# Tuning a nanobody against a Uma2 family endonuclease

The target was a Uma2 family endonuclease from the Terrabacteria group, possibly a single domain of the full protein.

Target sequence: MAETSTVTTAEDLLRLPDDGKRRELVRGELREMVPAGARHGSVVMALAAPLSQHARTSRLGIVLAAKTGFRLSRNPDTVRAPDVSFVARERVPVGGPPDGYWDLAPDLAVEVVSPNDAAAEVQAKVQMWLEAGSRLVWVVYPATRSVVVHRSLKDISTLTAADVLDGGEVVPGFELCVAEAFE

Starting nanobody: QVQLVESGGGLAQAGGSLRLSCAASGRIDSTYFMAWFRQPPGKEREFVAAGSWSGAFTYYADSVKGRFTISRDNAKNTVYLQMNSLKPEDTAVYYCAAFRGGVSEESEDFDYWGQGTQVTVSS

Structure prediction before any mutation:
Amino acid sequence: MAETSTVTTAEDLLRLPDDGKRRELVRGELREMVPAGARHGSVVMALAAPLSQHARTSRLGIVLAAKTGFRLSRNPDTVRAPDVSFVARERVPVGGPPDGYWDLAPDLAVEVVSPNDAAAEVQAKVQMWLEAGSRLVWVVYPATRSVVVHRSLKDISTLTAADVLDGGEVVPGFELCVAEAFE
Amino acid sequence: QVQLVESGGGLAQAGGSLRLSCAASGRIDSTYFMAWFRQPPGKEREFVAAGSWSGAFTYYADSVKGRFTISRDNAKNTVYLQMNSLKPEDTAVYYCAAFRGGVSEESEDFDYWGQGTQVTVSS
Repeated sequence: MAETSTVTTAEDLLRLPDDGKRRELVRGELREMVPAGARHGSVVMALAAPLSQHARTSRLGIVLAAKTGFRLSRNPDTVRAPDVSFVARERVPVGGPPDGYWDLAPDLAVEVVSPNDAAAEVQAKVQMWLEAGSRLVWVVYPATRSVVVHRSLKDISTLTAADVLDGGEVVPGFELCVAEAFE
Repeated sequence: QVQLVESGGGLAQAGGSLRLSCAASGRIDSTYFMAWFRQPPGKEREFVAAGSWSGAFTYYADSVKGRFTISRDNAKNTVYLQMNSLKPEDTAVYYCAAFRGGVSEESEDFDYWGQGTQVTVSS
């Protein structure tokens, strides 16, 4: 088995055998993660399901889950996998999404925070998505039952359980009561 | 409806430098990647460099990495290509291109193109 320390490209990452670990690349450096907990998965689905249904019925684009990889740069490669993502319809090729990683930043990236996530790492992910071209980033905090909406590095809103999360111009017409993401 | 206009081409000596500019206008925003391609005499158009709107994500063809730098001035909607340590094989028409997507080195993925600017490097 090739050592993971030699993995520096998206192609190297795809060649790795399935050993149950999730992996990303950050400027050619491999990052490994353990499987997410059940609460994290429940929150992911509480967001992904209504988002996907809305995007499909309104023909807005494709919602992706299961930590789909997006290649954001090459040489060195960056491949990041958000918990949930949305790609607008006009960016989806006629034949649909590619079989491998998608060479774009999604229009919406959703990150559901786990208890072990450091605050600096969460902020770095937000900055990375916005700088790569994402138009909207949701950071979802199960511990506090809140969602932080990043429309840019300077345009940020914090939503609590009583608030409504909406898709704005990125996912028009989508609304979800924040409390529902945590039920 | 994005318009791209290149400038800054010209004649340089081997080992010299040039800076190309690409002014963008129209409906362009942070979802666009900007790229430089070039077409050497008698050859097909080839990828040179690309960068995200913010400038945080850049990448380069192997043949120019370390010598060329892509950068941007968002206040002027302008993308630059600083070309250092020029070689005669850098002689080409240089094109600015834009793509509302992501990382691509394929010219057919780019939606908008400038008219090109000639760069000639003499030995």

Residues are numbered sequentially along each chain, without an antibody numbering scheme. All structures and binding changes here were computed, and none was checked by measurement.

The target site spanned helices (Glu90, Arg91, Met128, Glu131, Ala132), strands (Arg71 to Ser73, Ala88, Asp107) and loops (including Arg74, Asn75, Asp103, Leu104 and Gly133 to Arg135).

Each step altered the nanobody's binding loops, or CDRs, and was compared with the reference, the best design up to then. The first reference was the starting nanobody, which had no reliable modelled position on the target.

## Step 1: F33M and F57W

Probably, F33M and F57W left the binder holding the target about as tightly as before. They put a flexible methionine in CDR1 and a larger aromatic ring in CDR2. Neither design docked convincingly, so there were no contacts to compare, and the reference stayed.

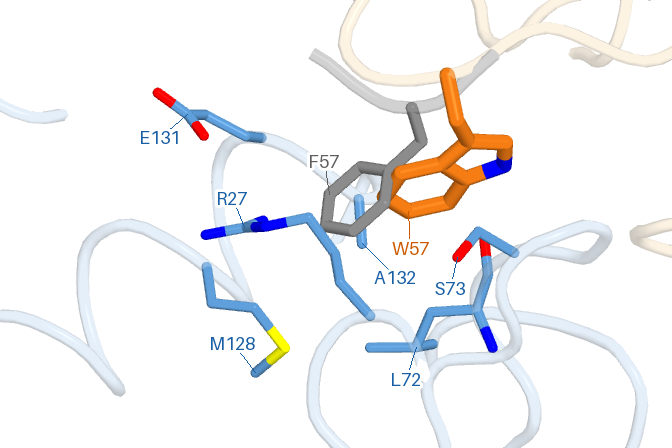
F57W with target Leu72, Ser73, Met128 and Glu131, showing the old side chain in gray, the new in orange and target residues in blue. Each close-up shows one of several predicted models, with close polar atoms joined by dashes; the discussion ignores those that don't recur across predictions.

## Step 2: F33Q, A56K and R100N

The bottom line on F33Q, A56K and R100N was poorer predicted binding. Together they replaced a CDR1 ring with an amide, added a positive charge to CDR2 and removed one from CDR3. With the pose still uncertain, contacts could not explain the decline, and the changes were dropped.

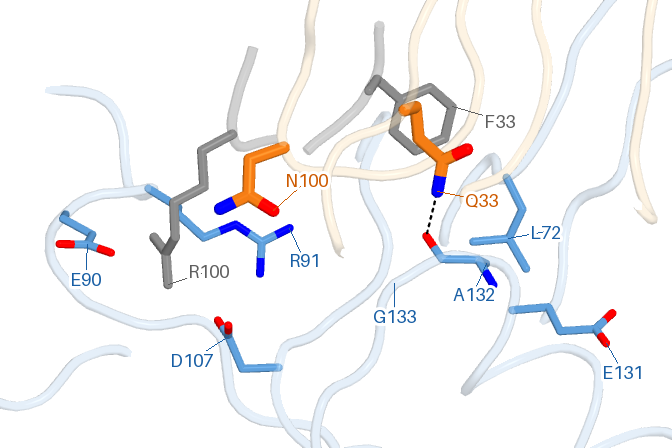
R100N and F33Q with target Leu72, Glu90, Arg91 and Asp107.

## Step 3: T31V, G102Y and V103I

The T31V, G102Y and V103I changes hurt predicted binding. They removed a hydroxyl from CDR1 and added bulk to CDR3. The greasier loops still found no dependable placement, leaving the cause unclear and the starting design as the reference.

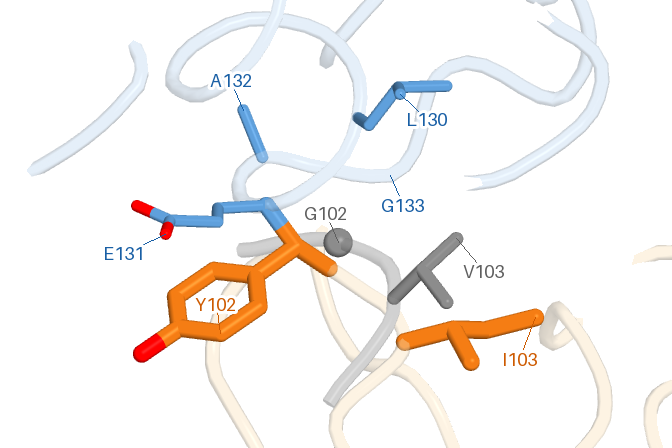
V103I and G102Y in superimposed designs, with target Leu130 to Gly133.

## Step 4: F33H, S52V and R100H

The model suggested that F33H, S52V and R100H left affinity far higher than before. A well-defined pose appeared for the first time. In CDR2, the binder's Val52 packed against target Ala132, a natural match of small nonpolar groups. In CDR3, His100 rested against target Arg91 and hydrogen-bonded to it through its own backbone.

His33 in CDR1 made no consistent contact, so any contribution was probably indirect. No single change could take the credit, and all three entered the new reference.

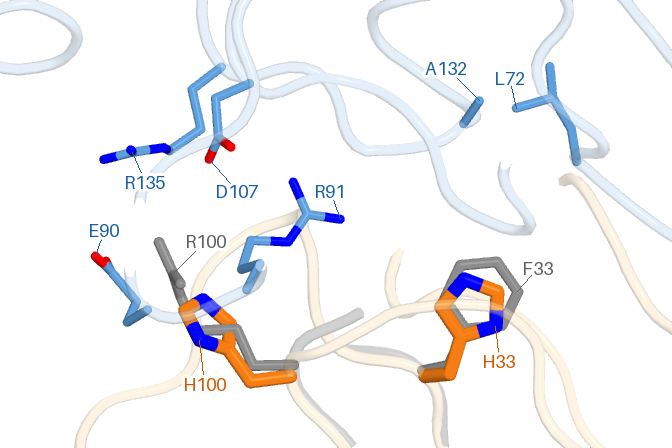
R100H and F33H with target Leu72, Glu90, Arg91 and Ala132.

## Step 5: H100R, E106K and D111A

Predicted binding with H100R, E106K and D111A worsened sharply. The binder's His100 had leaned on target Arg91, while its Glu106 and Asp111 had no lasting contacts. The variant lost its defined pose.

All three changes made CDR3 more positive, which may have suited an arginine-rich site poorly, or the two acids may have supported the loop's shape. The reference was unchanged.

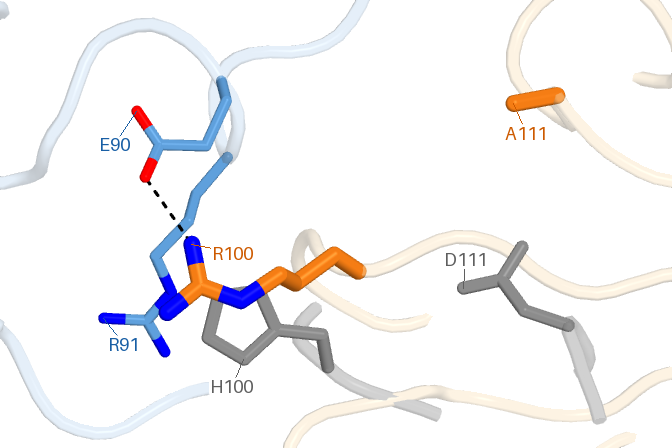
H100R and D111A with target Glu90 and Arg91.

## Step 6: S54T, G101S and G102S

S54T, G101S and G102S probably left the binder gripping the target much less tightly. The binder's Ser54 had packed against target Glu131 and hydrogen-bonded to its backbone. Both CDR3 glycines had brushed target Asp103 and Leu104.

No clear pose survived. Threonine's extra methyl may have crowded the hydrogen bond, or CDR3 may have needed backbone angles that glycine adopts most easily. The changes were discarded.

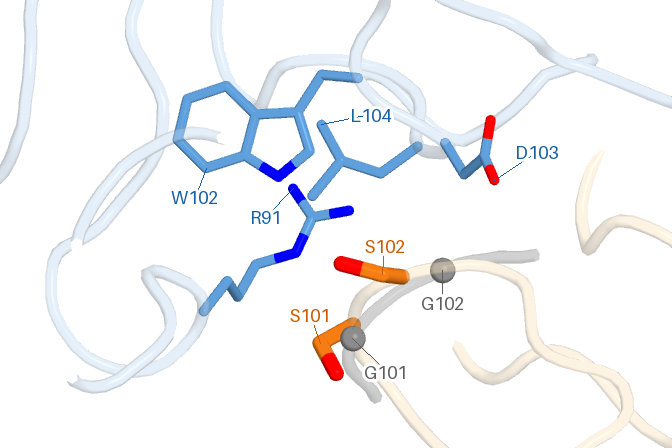
G102S and G101S overlaid on the reference pose, with target Arg91, Asp103 and Leu104.

## Step 7: D29H and T58D

For D29H and T58D, the bottom line was much poorer predicted binding. The binder's Asp29 in CDR1 had grazed target Arg135, and Thr58 in CDR2 had grazed Ser73 and Arg74. Neither replacement kept a steady contact, and the binder's Ser54 stopped packing against target Glu131.

Losing an acid near Arg135 may have mattered, though such light contacts only partly explain so large a drop. The reference stood.

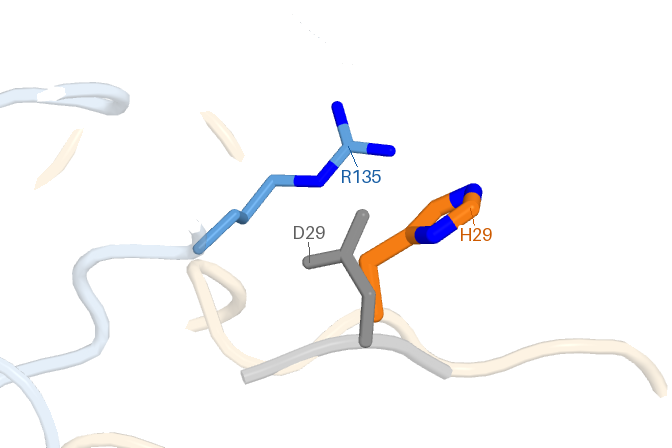
D29H with target Arg135.

## Step 8: Y59N, G101N and G102S

The Y59N, G101N and G102S changes badly hurt binding in the model. The binder's Tyr59 in CDR2 had lain against target Arg74, offering a broad face that asparagine lacks. The glycines' light contacts with target Asp103 and Leu104 were also at stake, and the pose became unreliable.

As in step 6, the glycines might have been needed for the loop's shape, but neither step isolated them. These changes were left behind.

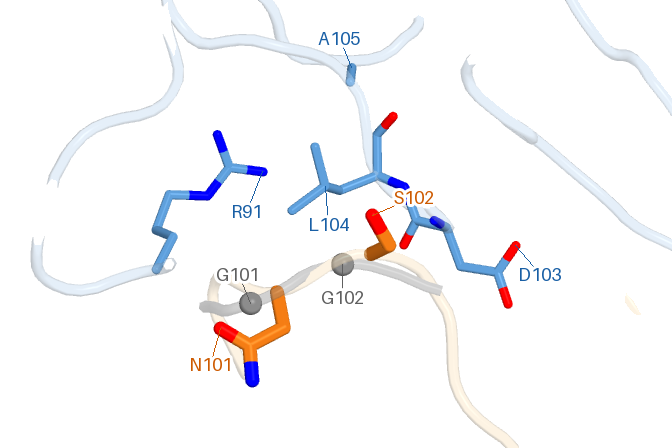
G102S and G101N overlaid on the reference pose, with target Arg91, Asp103 and Leu104.

## Step 9: H100R and V103M

According to the model, H100R and V103M left affinity far higher than before. The binder's Arg100 kept histidine's packing and backbone hydrogen bond with target Arg91. It added packing against Glu90 and salt bridges to Glu90 and Asp107. Those two acids plausibly offset the like charges of nearby target Arg91 and Arg135.

The binder's Val103 had touched target Leu72, Arg74 and Asp103, with a backbone-to-backbone hydrogen bond to the last. The longer, flexible Met103 kept all of this and also reached Arg71 and Ser73.

Elsewhere, the binder's Asp29 now packed against target Arg135. Its Phe57 lost contact with target Met128, and its Asp62 and Lys65 lost hydrogen bonds to target Asn75.

This became the reference. Arg100 had also been present at the start and in step 5, so its value appeared to depend on the surrounding residues.

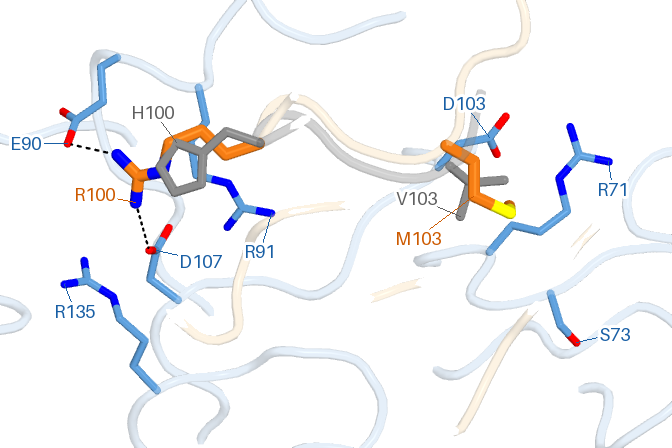
V103M and H100R with target Arg71, Ser73, Glu90, Arg91, Asp103 and Asp107.

## Step 10: S54G and R100K

With S54G and R100K, expected binding worsened greatly. The binder's Lys100 retained the Arg91 contacts and the Glu90 salt bridge on the target, but lost the bridge to Asp107. Lysine's single amino group probably could not span both acids as arginine's broad tip had.

Gly54 gave up serine's hydrogen bond and packing with target Glu131 and only skimmed Leu130. A new backbone hydrogen bond from binder Ala56 to Glu131 apparently did not compensate. Either loss could have driven the result, and the reference stayed.

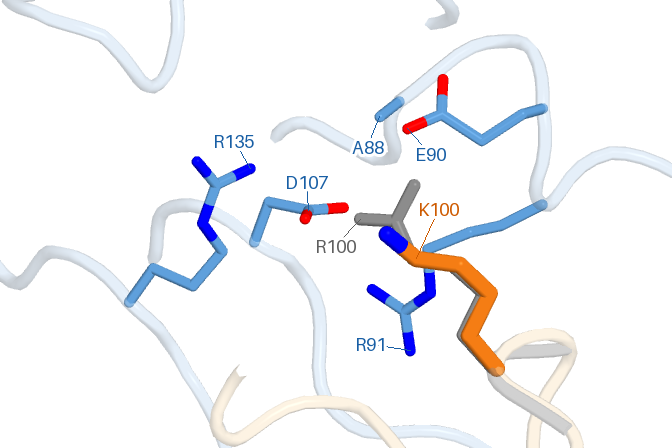
R100K with target Glu90, Arg91, Asp107 and Arg135.

## Step 11: S30Y and T31K

S30Y and T31K likely left the binder attached much less tightly. In CDR1, Ser30 had packed against target Gly133 and hydrogen-bonded to its backbone, while Thr31 had sat against target Arg91 and Arg135.

The variant had no trustworthy pose. Tyrosine may have been too big for that close approach, and lysine would have put a positive charge beside two arginines. Neither was kept.

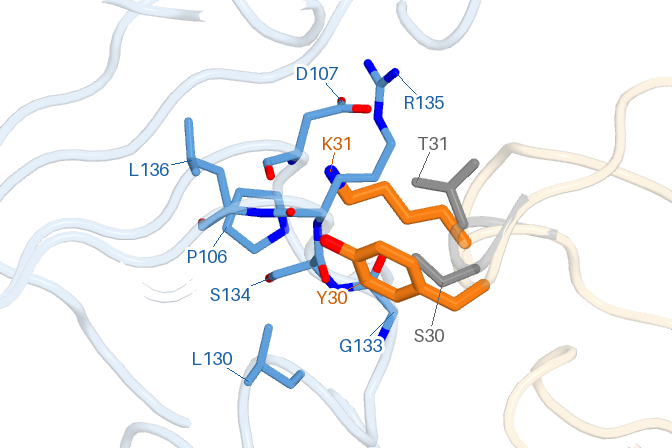
T31K and S30Y overlaid on the reference pose, with target Gly133, Ser134 and Arg135.

## Step 12: V52S, F99I and M103V

V52S, F99I and M103V came down to much poorer predicted binding. Two restored starting residues, replacing the binder's Val52, which now only brushed target Glu131 to Gly133, and Met103, with its broad packing along target Arg71 to Arg74. Phe99 in CDR3 had made no steady contact.

The pose was lost. Since Val103 had been compatible with a clear pose in step 4, the other changes may have contributed by unsettling the loops. The reference remained.

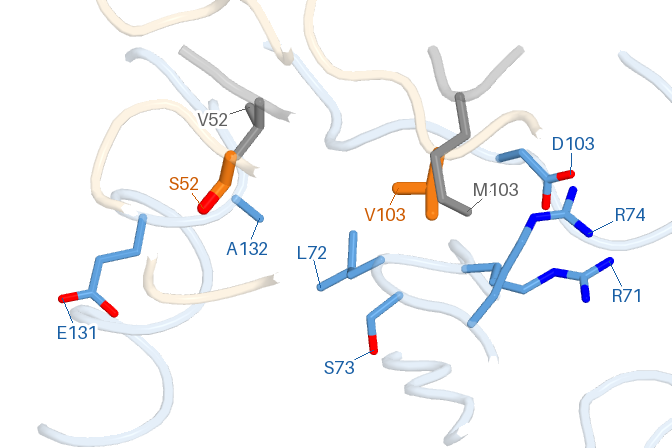
M103V and V52S with target Arg71 to Arg74, Asp103, Glu131 and Ala132.

## Step 13: F57Y, R100M and G102K

The F57Y, R100M and G102K changes were predicted to hurt binding severely. The binder's Phe57 had nestled against target Leu72, Ser73, Glu131 and Ala132, where tyrosine would have to fit an extra hydroxyl. Methionine could not reproduce Arg100's salt bridges, and lysine added bulk where Gly102 had skimmed target Asp103 and Leu104.

Any of these could explain why no firm pose emerged, and all were dropped.

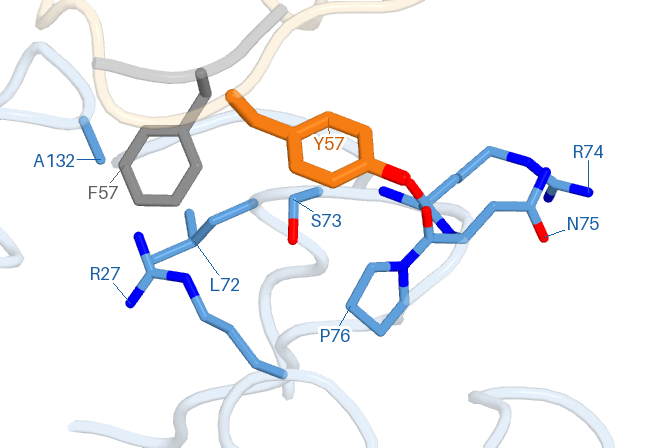
F57Y overlaid on the reference pose, with target Leu72, Ser73 and Ala132.

## Step 14: A56V, F57L and M103I

The model put affinity with A56V, F57L and M103I far lower than before. The binder's Ala56 had packed against target Glu131, Phe57 against the patch around Leu72 and Ala132, and Met103 along Arg71 to Arg74.

Every replacement was hydrophobic, yet the docking became uncertain. Shape probably mattered, since branched side chains had replaced a methyl, a flat ring and a flexible chain. The reference was retained.

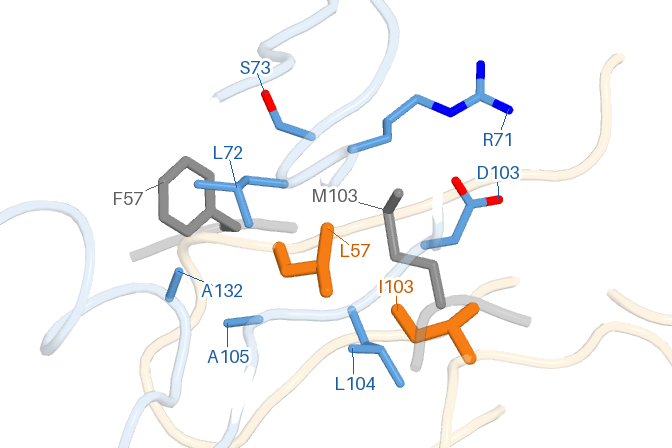
F57L and M103I with target Arg71, Leu72, Ser73, Asp103 and Ala132.

## Step 15: S30T and T31N

Computed binding with S30T and T31N worsened substantially. Both were modest swaps, yet the binder no longer had a dependable pose. An added methyl may have disturbed Ser30's hydrogen bond to target Gly133, or asparagine may have fitted less well than Thr31 against target Arg91 and Arg135. Neither was carried forward.

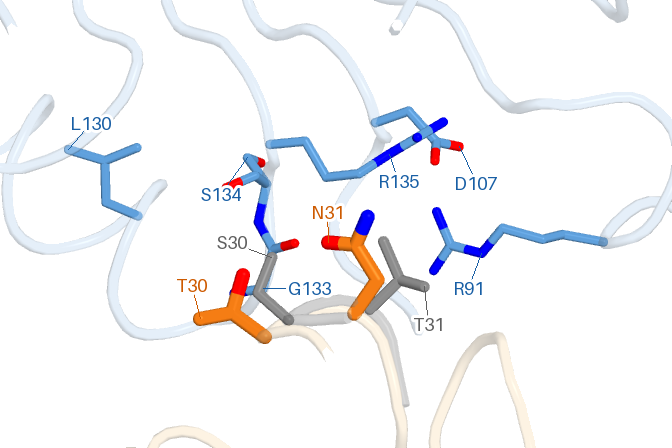
T31N and S30T overlaid on the reference pose, with target Arg91, Gly133 and Arg135.

## What this target wants from a binder

The best design came from step 9, with a confidently modelled interface and far better predicted binding than the start. It carried F33H, S52V and V103M, with position 100 back at its original arginine.

Final nanobody: QVQLVESGGGLAQAGGSLRLSCAASGRIDSTYHMAWFRQPPGKEREFVAAGVWSGAFTYYADSVKGRFTISRDNAKNTVYLQMNSLKPEDTAVYYCAAFRGGMSEESEDFDYWGQGTQVTVSS

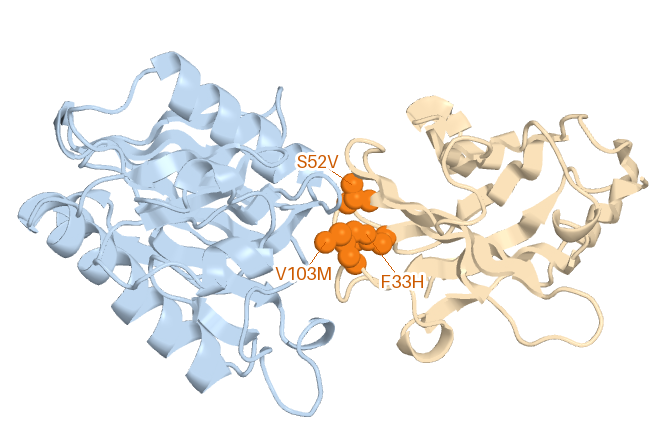
The final complex, with the target in pale blue, the binder in pale orange and side chains that differ from the start as orange spheres.

In CDR3, the predictions favored Arg100 bridging target Glu90 and Asp107, and a long, unbranched Met103 lying along target Arg71 to Arg74. In CDR2, they favored Phe57 against target Leu72 and Ala132, with small Ser54 and Ala56 beside target Glu131. In CDR1, they favored Ser30 bonding to the backbone of target Gly133, with compact Thr31 and acidic Asp29 against target Arg135.

The predictions also favored keeping the binder's His33 and Val52, which arrived with the first clear pose, and its glycines at 101 and 102. They argued against enlarging the small contact residues, making CDR3 still more positive, or trading Phe57 and Met103 for branched side chains. Because changes always came in groups, these preferences for individual positions remain inferences.